Binding a thioredoxin-like protein with a minibinder

The surface that the binder covers consists of one helix and several neighbouring loops, with aromatic side chains set among charged ones. It belongs to a thioredoxin-like fold domain-containing protein from Methanomicrobiales, and the 73-residue minibinder meets it mainly through its second helix. All structures and outcomes here come from comparing computed models, and none is measured.

Target sequence, possibly one domain of the protein: MTASATLEIVGYSDSECSPFPCDENRTCGLSSCAPSGSLVKAFEALKSRVLKEFGECVTLKLTLLDDGAPDYIREIYERDHPAIPMILIEGKVIPVGRISWEPIRDAIASELQA

Starting binder sequence: DPFEEVEREMRRFVRRRARRYNSPYLFQLDFWSAFARAFKRLYRRLGGVDARFSRRFRRIFRRLLALARRRQQ

Predicted complex (target, then binder):
């Protein structure tokens, strides 16, 4: 039986990393704000790589917080305070803190083999 | 001054909203959404980001957080 998984990216449309001041408590690491990198464009690049490696085993979803968070995201944030963008696989937050291919690929592979 | 405009808008948000939330984390999430929208407008109006922009942005953010903490007490 072929396993499947849903990968969800949750964040703000105009920032592919934290949209707020970076400091040692954030995953961004930049000393200044870069020109706006679109989260949508970063998601599409990730999607292309995911589909190339995992094909139809992975469904991708982008959830934008620009106008507020859906209830399930508010519950996750209230409970765990994860970094934004949030990266969820089968509804579980992956502790990566940013869109980075290798950790996400490894997390997807692990989910599909479980 | 466009930075002062953003700060005024966000101070109004904090004053109106900070005591309406049972959870400081849910307030924080909604504050971030509002601030991201205001910052996006400012960024687009100014055509980009440089070190001066980043310094002013951080200063405004810190002042707003301090205000928000006072209002939630």
């Amino acid at each position: 039986m072929t396993a499947s998984a849903t990968l969800e990216i949750v964040g703000y449309s105009d920032s592919e990393c934290s949209p707020f001041p970076c400091d040692e408590n954030r995953t961004c690491g930049l000393s200044s704000c870069a020109p706006s990198g679109s989260l949508v464009k970063a998601f599409e690049a990730l999607k292309s790589r995911v589909l190339k490696e995992f094909g139809e085993c992975v469904t991708l979803k982008l959830t934008l917080l620009d106008d507020g968070a859906p209830d399930y995201i508010r519950e996750i944030y209230e409970r765990d305070h994860p970094a934004i963008p949030m990266i969820l696989i089968e509804g579980k937050v992956i502790p990566v803190g940013r869109i980075s291919w290798e950790p996400i690929r490894d997390a997807i592979a692990s989910e599909l083999q479980a | 001054d466009p930075f002062e405009e953003v700060e005024r808008e966000m101070r109004r948000f904090v004053r109106r909203r900070a005591r309406r939330y049972n959870s400081p984390y849910l307030f924080q999430l909604d504050f971030w959404s509002a601030f991201a929208r205001a910052f996006k407008r400012l960024y687009r109006r100014l055509g980009g980001v440089d070190a001066r922009f980043s310094r002013r942005f951080r200063r405004i953010f810190r002042r707003l957080l301090a205000l928000a903490r006072r209002r939630q007490q």

Each variant is made from the current lead, initially the starting binder, and compared with it. Edits always name binder residues.

Which better describes the Q28K+F39L+F57Y variant: a stronger predicted binder than the current lead, or a weaker one? Neither; it is about equivalent, and the lead stays. In binder helix 2, Q28 hydrogen bonds to target Y77, which lysine only grazes, while position 39 has no steady contact either way. In helix 3, F57 rests on target F20 and P21, whereas tyrosine lies against target P35. Binder W32 also loses its contact with target Y77. These contacts may be dispensable, or gains and losses may cancel.

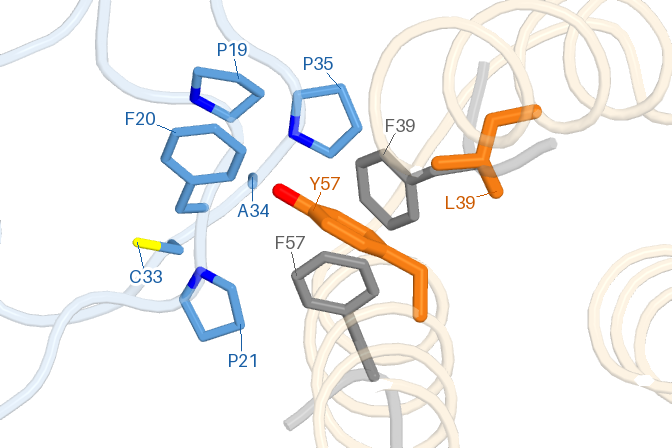
F57Y and F39L near target F20, P21 and P35, with old side chains gray, new ones orange and target residues blue. The close-ups each come from a single predicted structure, whose polar contacts are dashed; the text counts only contacts that most of the models share.

Does F35E+A36V+R37H strengthen the binder's modelled hold on the target? No, predicted binding gets far weaker, and the variant cannot be placed reliably. In the lead's helix 2, F35 touches target F20, A36 sits against target Y12, and R37 hydrogen bonds to the backbone of target D66. A carboxylate beside a nonpolar ring, crowding by valine and the shorter reach of histidine are all plausible costs, but they cannot be separated here.

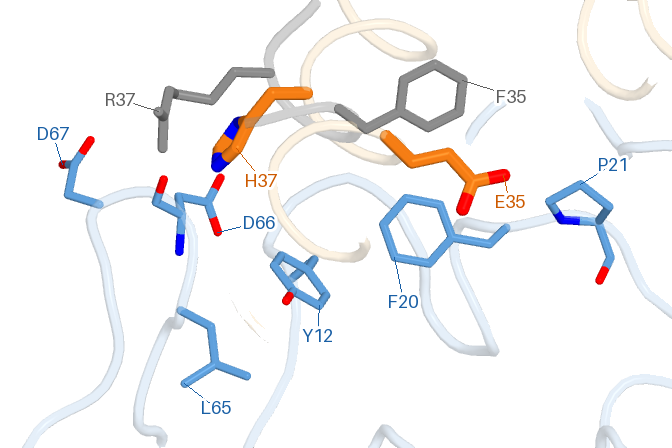
R37H and F35E laid onto the lead's pose, near target F20, P21 and D66.

How does predicted binding shift, if at all, with F61V? It hardly shifts, and the edit is not kept. F61 in binder helix 3 leans on target F20, while the smaller valine finds no lasting partner. The binder moves, Q28 loses its hydrogen bond to target Y77, and binder W32 parts from target Y77 and I84. The contacts do not explain why these losses cost so little.

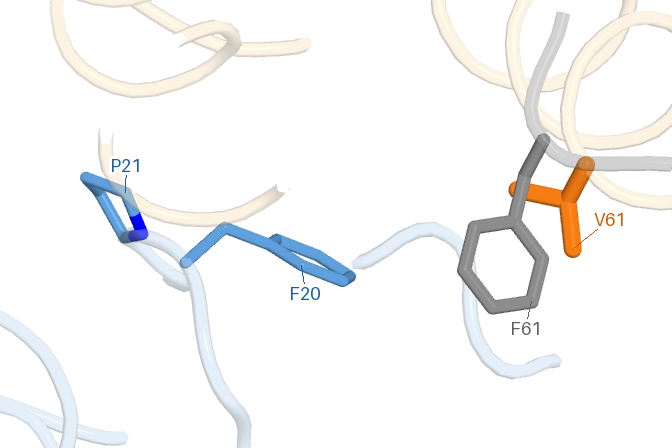
F61V beside target F20 and P21.

How does the F61Y variant compare with the current lead in predicted affinity? It outperforms the lead and replaces it. Tyrosine keeps the ring contact with target F20, reaches target P21 and adds a hydrogen bond to the F20 backbone. Elsewhere, binder F35 gains contact with target P21 and binder F39 with target F20, although binder S33 loses its hydrogen bond to target Y12. A ring with a polar tip seems to suit a loop that offers both nonpolar side chains and exposed backbone.

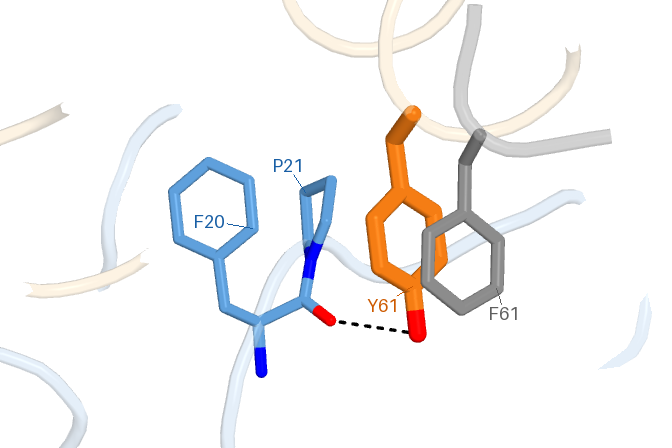
F61Y beside target F20 and P21.

How would binding shift if the binder took on L29I+F35D+K40Y? It is predicted to weaken greatly, with no dependable bound arrangement. All three positions lie in helix 2. In the lead, L29 nestles against target R74 and Y77 while its backbone hydrogen bonds to target Y12. Binder F35 covers target F20 and P21, and binder K40 makes a hydrogen bond to target S13 and a salt bridge with target D66. Isoleucine branches closer to the backbone, aspartate brings charge to a nonpolar contact, and tyrosine cannot form a salt bridge. Any of these could contribute.

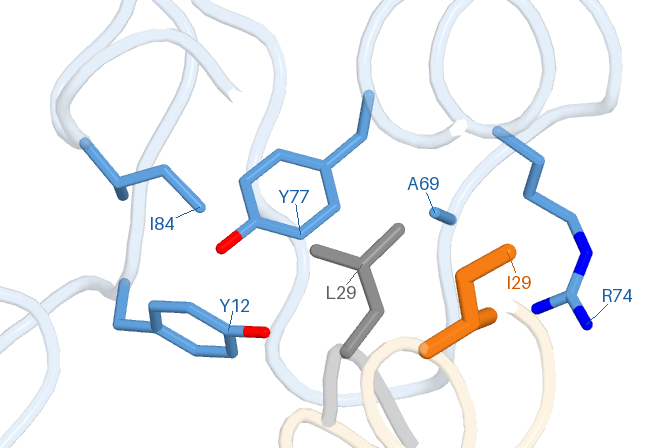
L29I laid onto the lead's pose, among target Y12, R74 and Y77.

Is predicted binding lower or higher after Y25T? Much lower. Y25, early in binder helix 2, lies against the rings of target Y77 and H81, and with threonine the model finds no convincing placement for the binder. Because this edit comes alone, the loss belongs to position 25. Threonine is probably too short to cover those rings, and it is also less favorable in a helix.

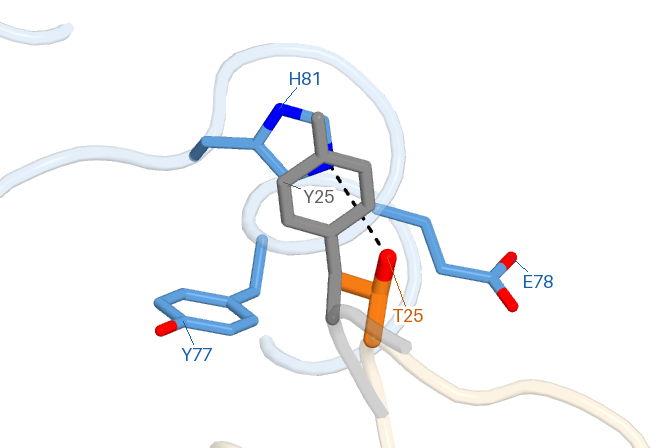
Y25T near target Y77, E78 and H81.

Is the D30V+R37W+F57V variant expected to be a stronger binder than the current lead, or a weaker one? A far weaker one, whose position on the target is uncertain. In the lead, D30 forms a salt bridge with target R74, R37 bonds to the backbone of target D66, and F57 touches target F20. The variant removes the acid, swaps a flexible hydrogen bond donor for a bulky ring system, and shrinks a nonpolar side chain in helix 3. No single edit can be assigned the loss.

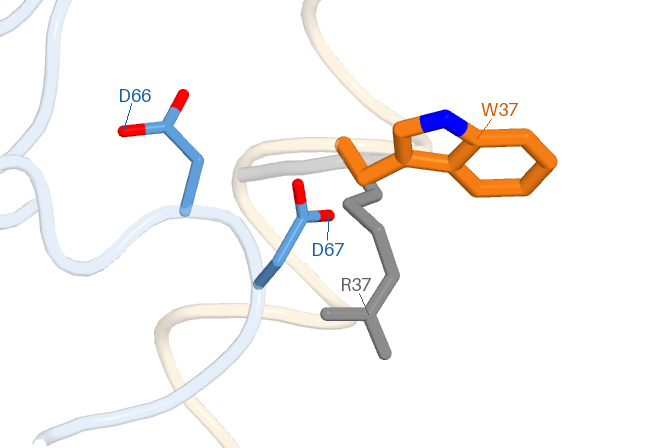
R37W laid onto the lead's pose, beside target D66 and D67.

Does Y25N+S33K+Y61S strengthen how the binder holds onto the target? No, computed binding gets much weaker, and no trustworthy complex emerges. The binder gives up the ring at 25 that meets target Y77 and H81, and the ring at 61 that meets target F20 and P21. Its small S33, hydrogen bonded to the backbone of target L65, becomes a long lysine that may not fit. Given Y25T, losing Y25 could be enough, though this variant does not isolate it.

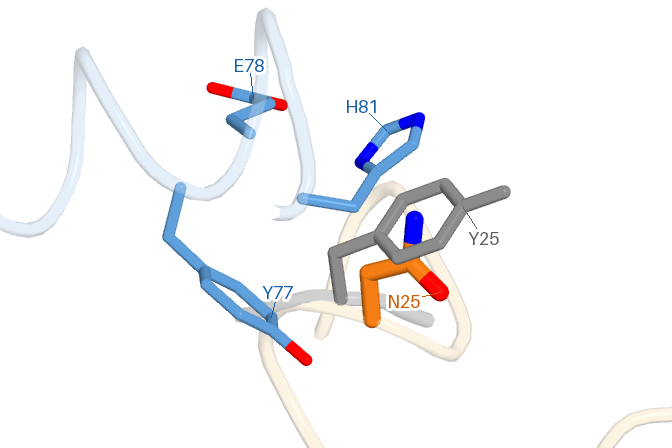
Y25N laid onto the lead's pose, near target Y77, E78 and H81.

Which way does predicted binding move, if at all, with Y25R+R37N+K40Y? It moves sharply downward, leaving the new contacts unresolved. Arginine replaces the ring facing target Y77 and H81, asparagine shortens the side chain that reaches the backbone of target D66, and tyrosine replaces the lysine that links target S13 and D66. The edits disturb both aromatic and polar contacts along helix 2, so the cost may be shared.

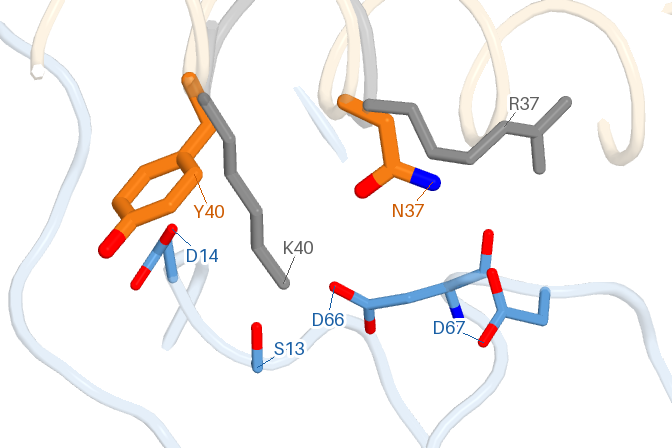
K40Y and R37N laid onto the lead's pose, near target S13, D14 and D66.

How does the W32H variant compare with the current lead in modelled affinity? It falls short. W32, in the middle of the binding face of helix 2, fits among target Y12, P19, Y77 and I84. Histidine instead touches target F20 and P21. Binder S33 regains its hydrogen bond to target Y12 and binder K40 settles against target D14, but these do not make up the difference. The smaller, more polar ring probably leaves tryptophan's nonpolar site poorly filled.

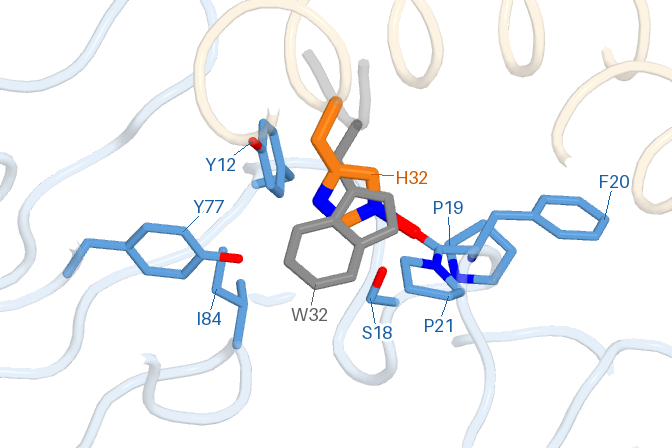
W32H among target Y12, P19, F20, P21, Y77 and I84.

What would happen to binding if the binder took on N22R+Q28L+S54R? It is predicted to strengthen, and this variant becomes the current lead. N22, in the loop before helix 2, has no stable partner, whereas arginine lies along target E78 and forms a salt bridge with it. Binder position 28 trades a faint touch on target Y77 for one on target Y12. In helix 3, S54 brushes target C33 and A34, while arginine makes no consistent contact in this model. The new salt bridge is the most visible explanation, but N22R is not tested alone.

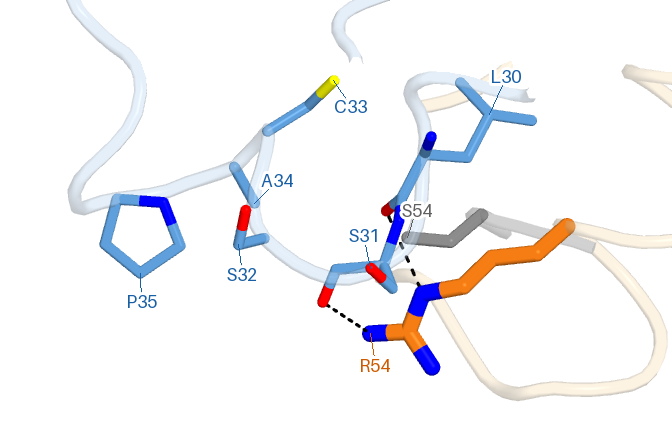
S54R near target C33, A34 and P35.

Is computed binding lower or higher after Y25L? Far lower. Leucine still touches target Y77 and H81, as tyrosine does, and binder S23 even gains a hydrogen bond to target E78. The contacts alone therefore do not explain the drop. A flat aromatic ring may interact with these target rings in a way that a branched aliphatic chain cannot, which would also fit the threonine result.

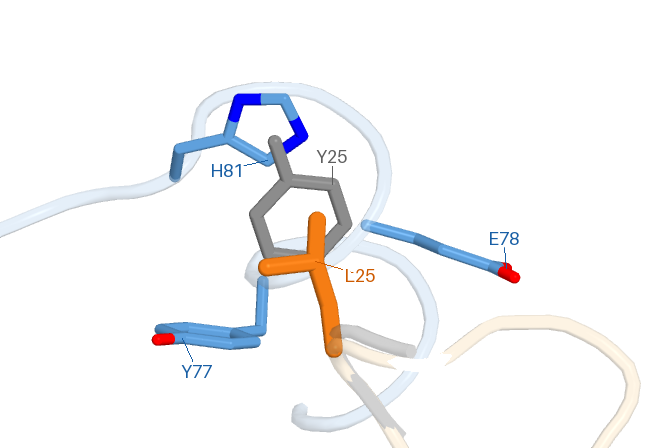
Y25L near target Y77, E78 and H81.

Which better describes the Y61W variant in the models: stronger than the current lead, or weaker? Much weaker. In this lead, Y61 rests on target P21, while tryptophan rests on target F20. Binder W32 gains target F20 but loses target Y77, and binder F35 loses target P21. Since valine is tolerated at 61 in the starting binder, the trouble may be excess bulk that unsettles neighbouring contacts. Losing the W32 contact with Y77 is an incomplete explanation, because earlier variants lose it with little effect.

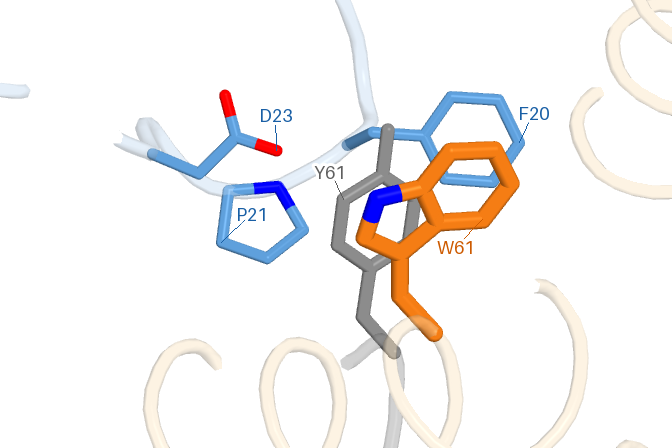
Y61W beside target F20, P21 and D23.

Does K40A tighten the binder's predicted hold on the target? No, it loosens it greatly, and the model no longer settles on a binding mode. In this lead, K40 hydrogen bonds to target S13, lies against target D14, and forms salt bridges with target D14 and D66. Alanine has neither the reach nor the charge for this. The isolated edit suggests that these acidic loops need a positive partner, consistent with both variants containing K40Y.

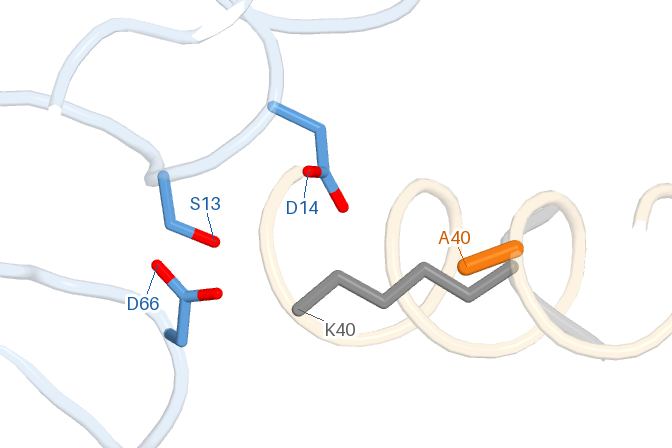
K40A laid onto the lead's pose, near target S13, D14 and D66.

How does modelled binding shift, if at all, with Y25K? It shifts far downward. The tyrosine that meets target Y77 and H81 is gone, and the variant has no reliable placement. Lysine is long and the target has acidic residues nearby, yet length and positive charge apparently cannot stand in for the ring.

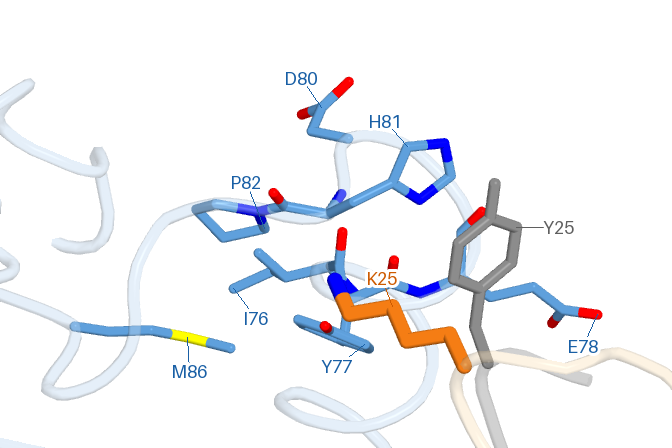
Y25K laid onto the lead's pose, near target Y77, E78, D80 and H81.

Where does the W32L variant stand against the current lead in predicted affinity? It falls far short. Tryptophan spans target Y12, P19, Y77 and I84, but leucine retains only P19. Together with W32H, this suggests that neither nonpolar character nor a small ring is sufficient. The site seems to need a broad surface that reaches from the target's loops to its helix.

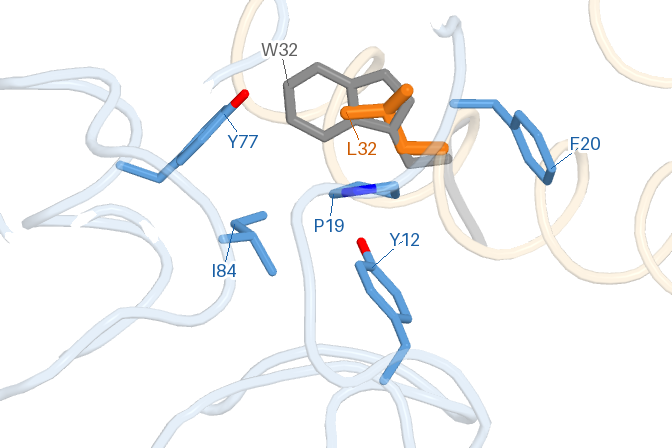
W32L among target Y12, P19, Y77 and I84.

How would binding change if the binder took on F35L? It is predicted to strengthen, and the edit is carried forward. F35 in helix 2 presses on target F20 and P21, whereas leucine only skims F20. Farther along the helix, binder Y43 gains contact with target D14. The local contacts do not explain the improvement, although a smaller nonpolar side chain might let the helix sit more comfortably against the target's loops.

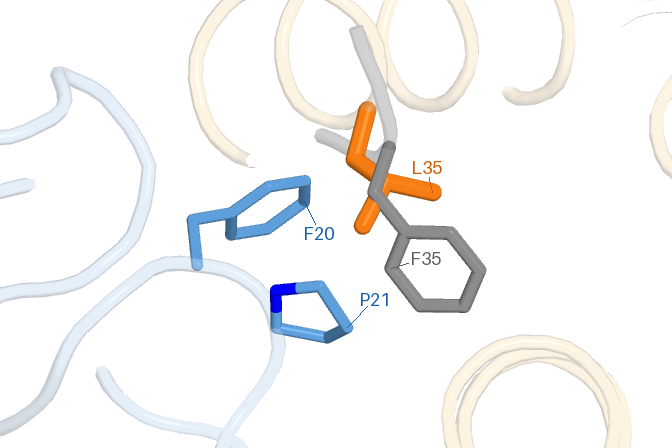
F35L beside target F20 and P21.

The best design overall is this last variant, which carries N22R+Q28L+F35L+S54R+F61Y. It is predicted to bind far better than the starting binder, and its interface is modelled with confidence.

Final binder sequence: DPFEEVEREMRRFVRRRARRYRSPYLFLLDFWSALARAFKRLYRRLGGVDARFRRRFRRIYRRLLALARRRQQ

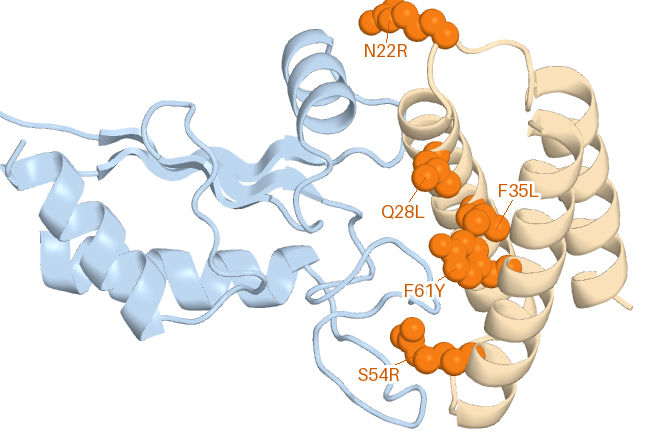
The whole final complex, with the target pale blue, the binder pale orange and side chains that differ from the start as orange spheres.

The predictions favor a binder whose helix 2 carries tyrosine at 25 against target Y77 and H81, tryptophan at 32 among target Y12, P19, Y77 and I84, and lysine at 40 between target D14 and D66. Single edits support each of these choices. Binder L29, D30, S33, R37 and F57 also contact the target in the final model, but they are edited only in combinations, so their individual importance remains open.

Around target F20 and P21, the predictions favor moderate size, with leucine at binder position 35 and tyrosine at 61. That tyrosine changes partners between leads and ends against target D23, so its early hydrogen bond should not be treated as a fixed requirement. Arginine at binder position 22, facing target E78, is favored as part of a group of edits. The changes to avoid are removing the ring at 25, shrinking 32, taking the positive charge from 40 and placing tryptophan at 61. Acidic residues at 35 also look unfavorable, though that evidence comes only from combined edits.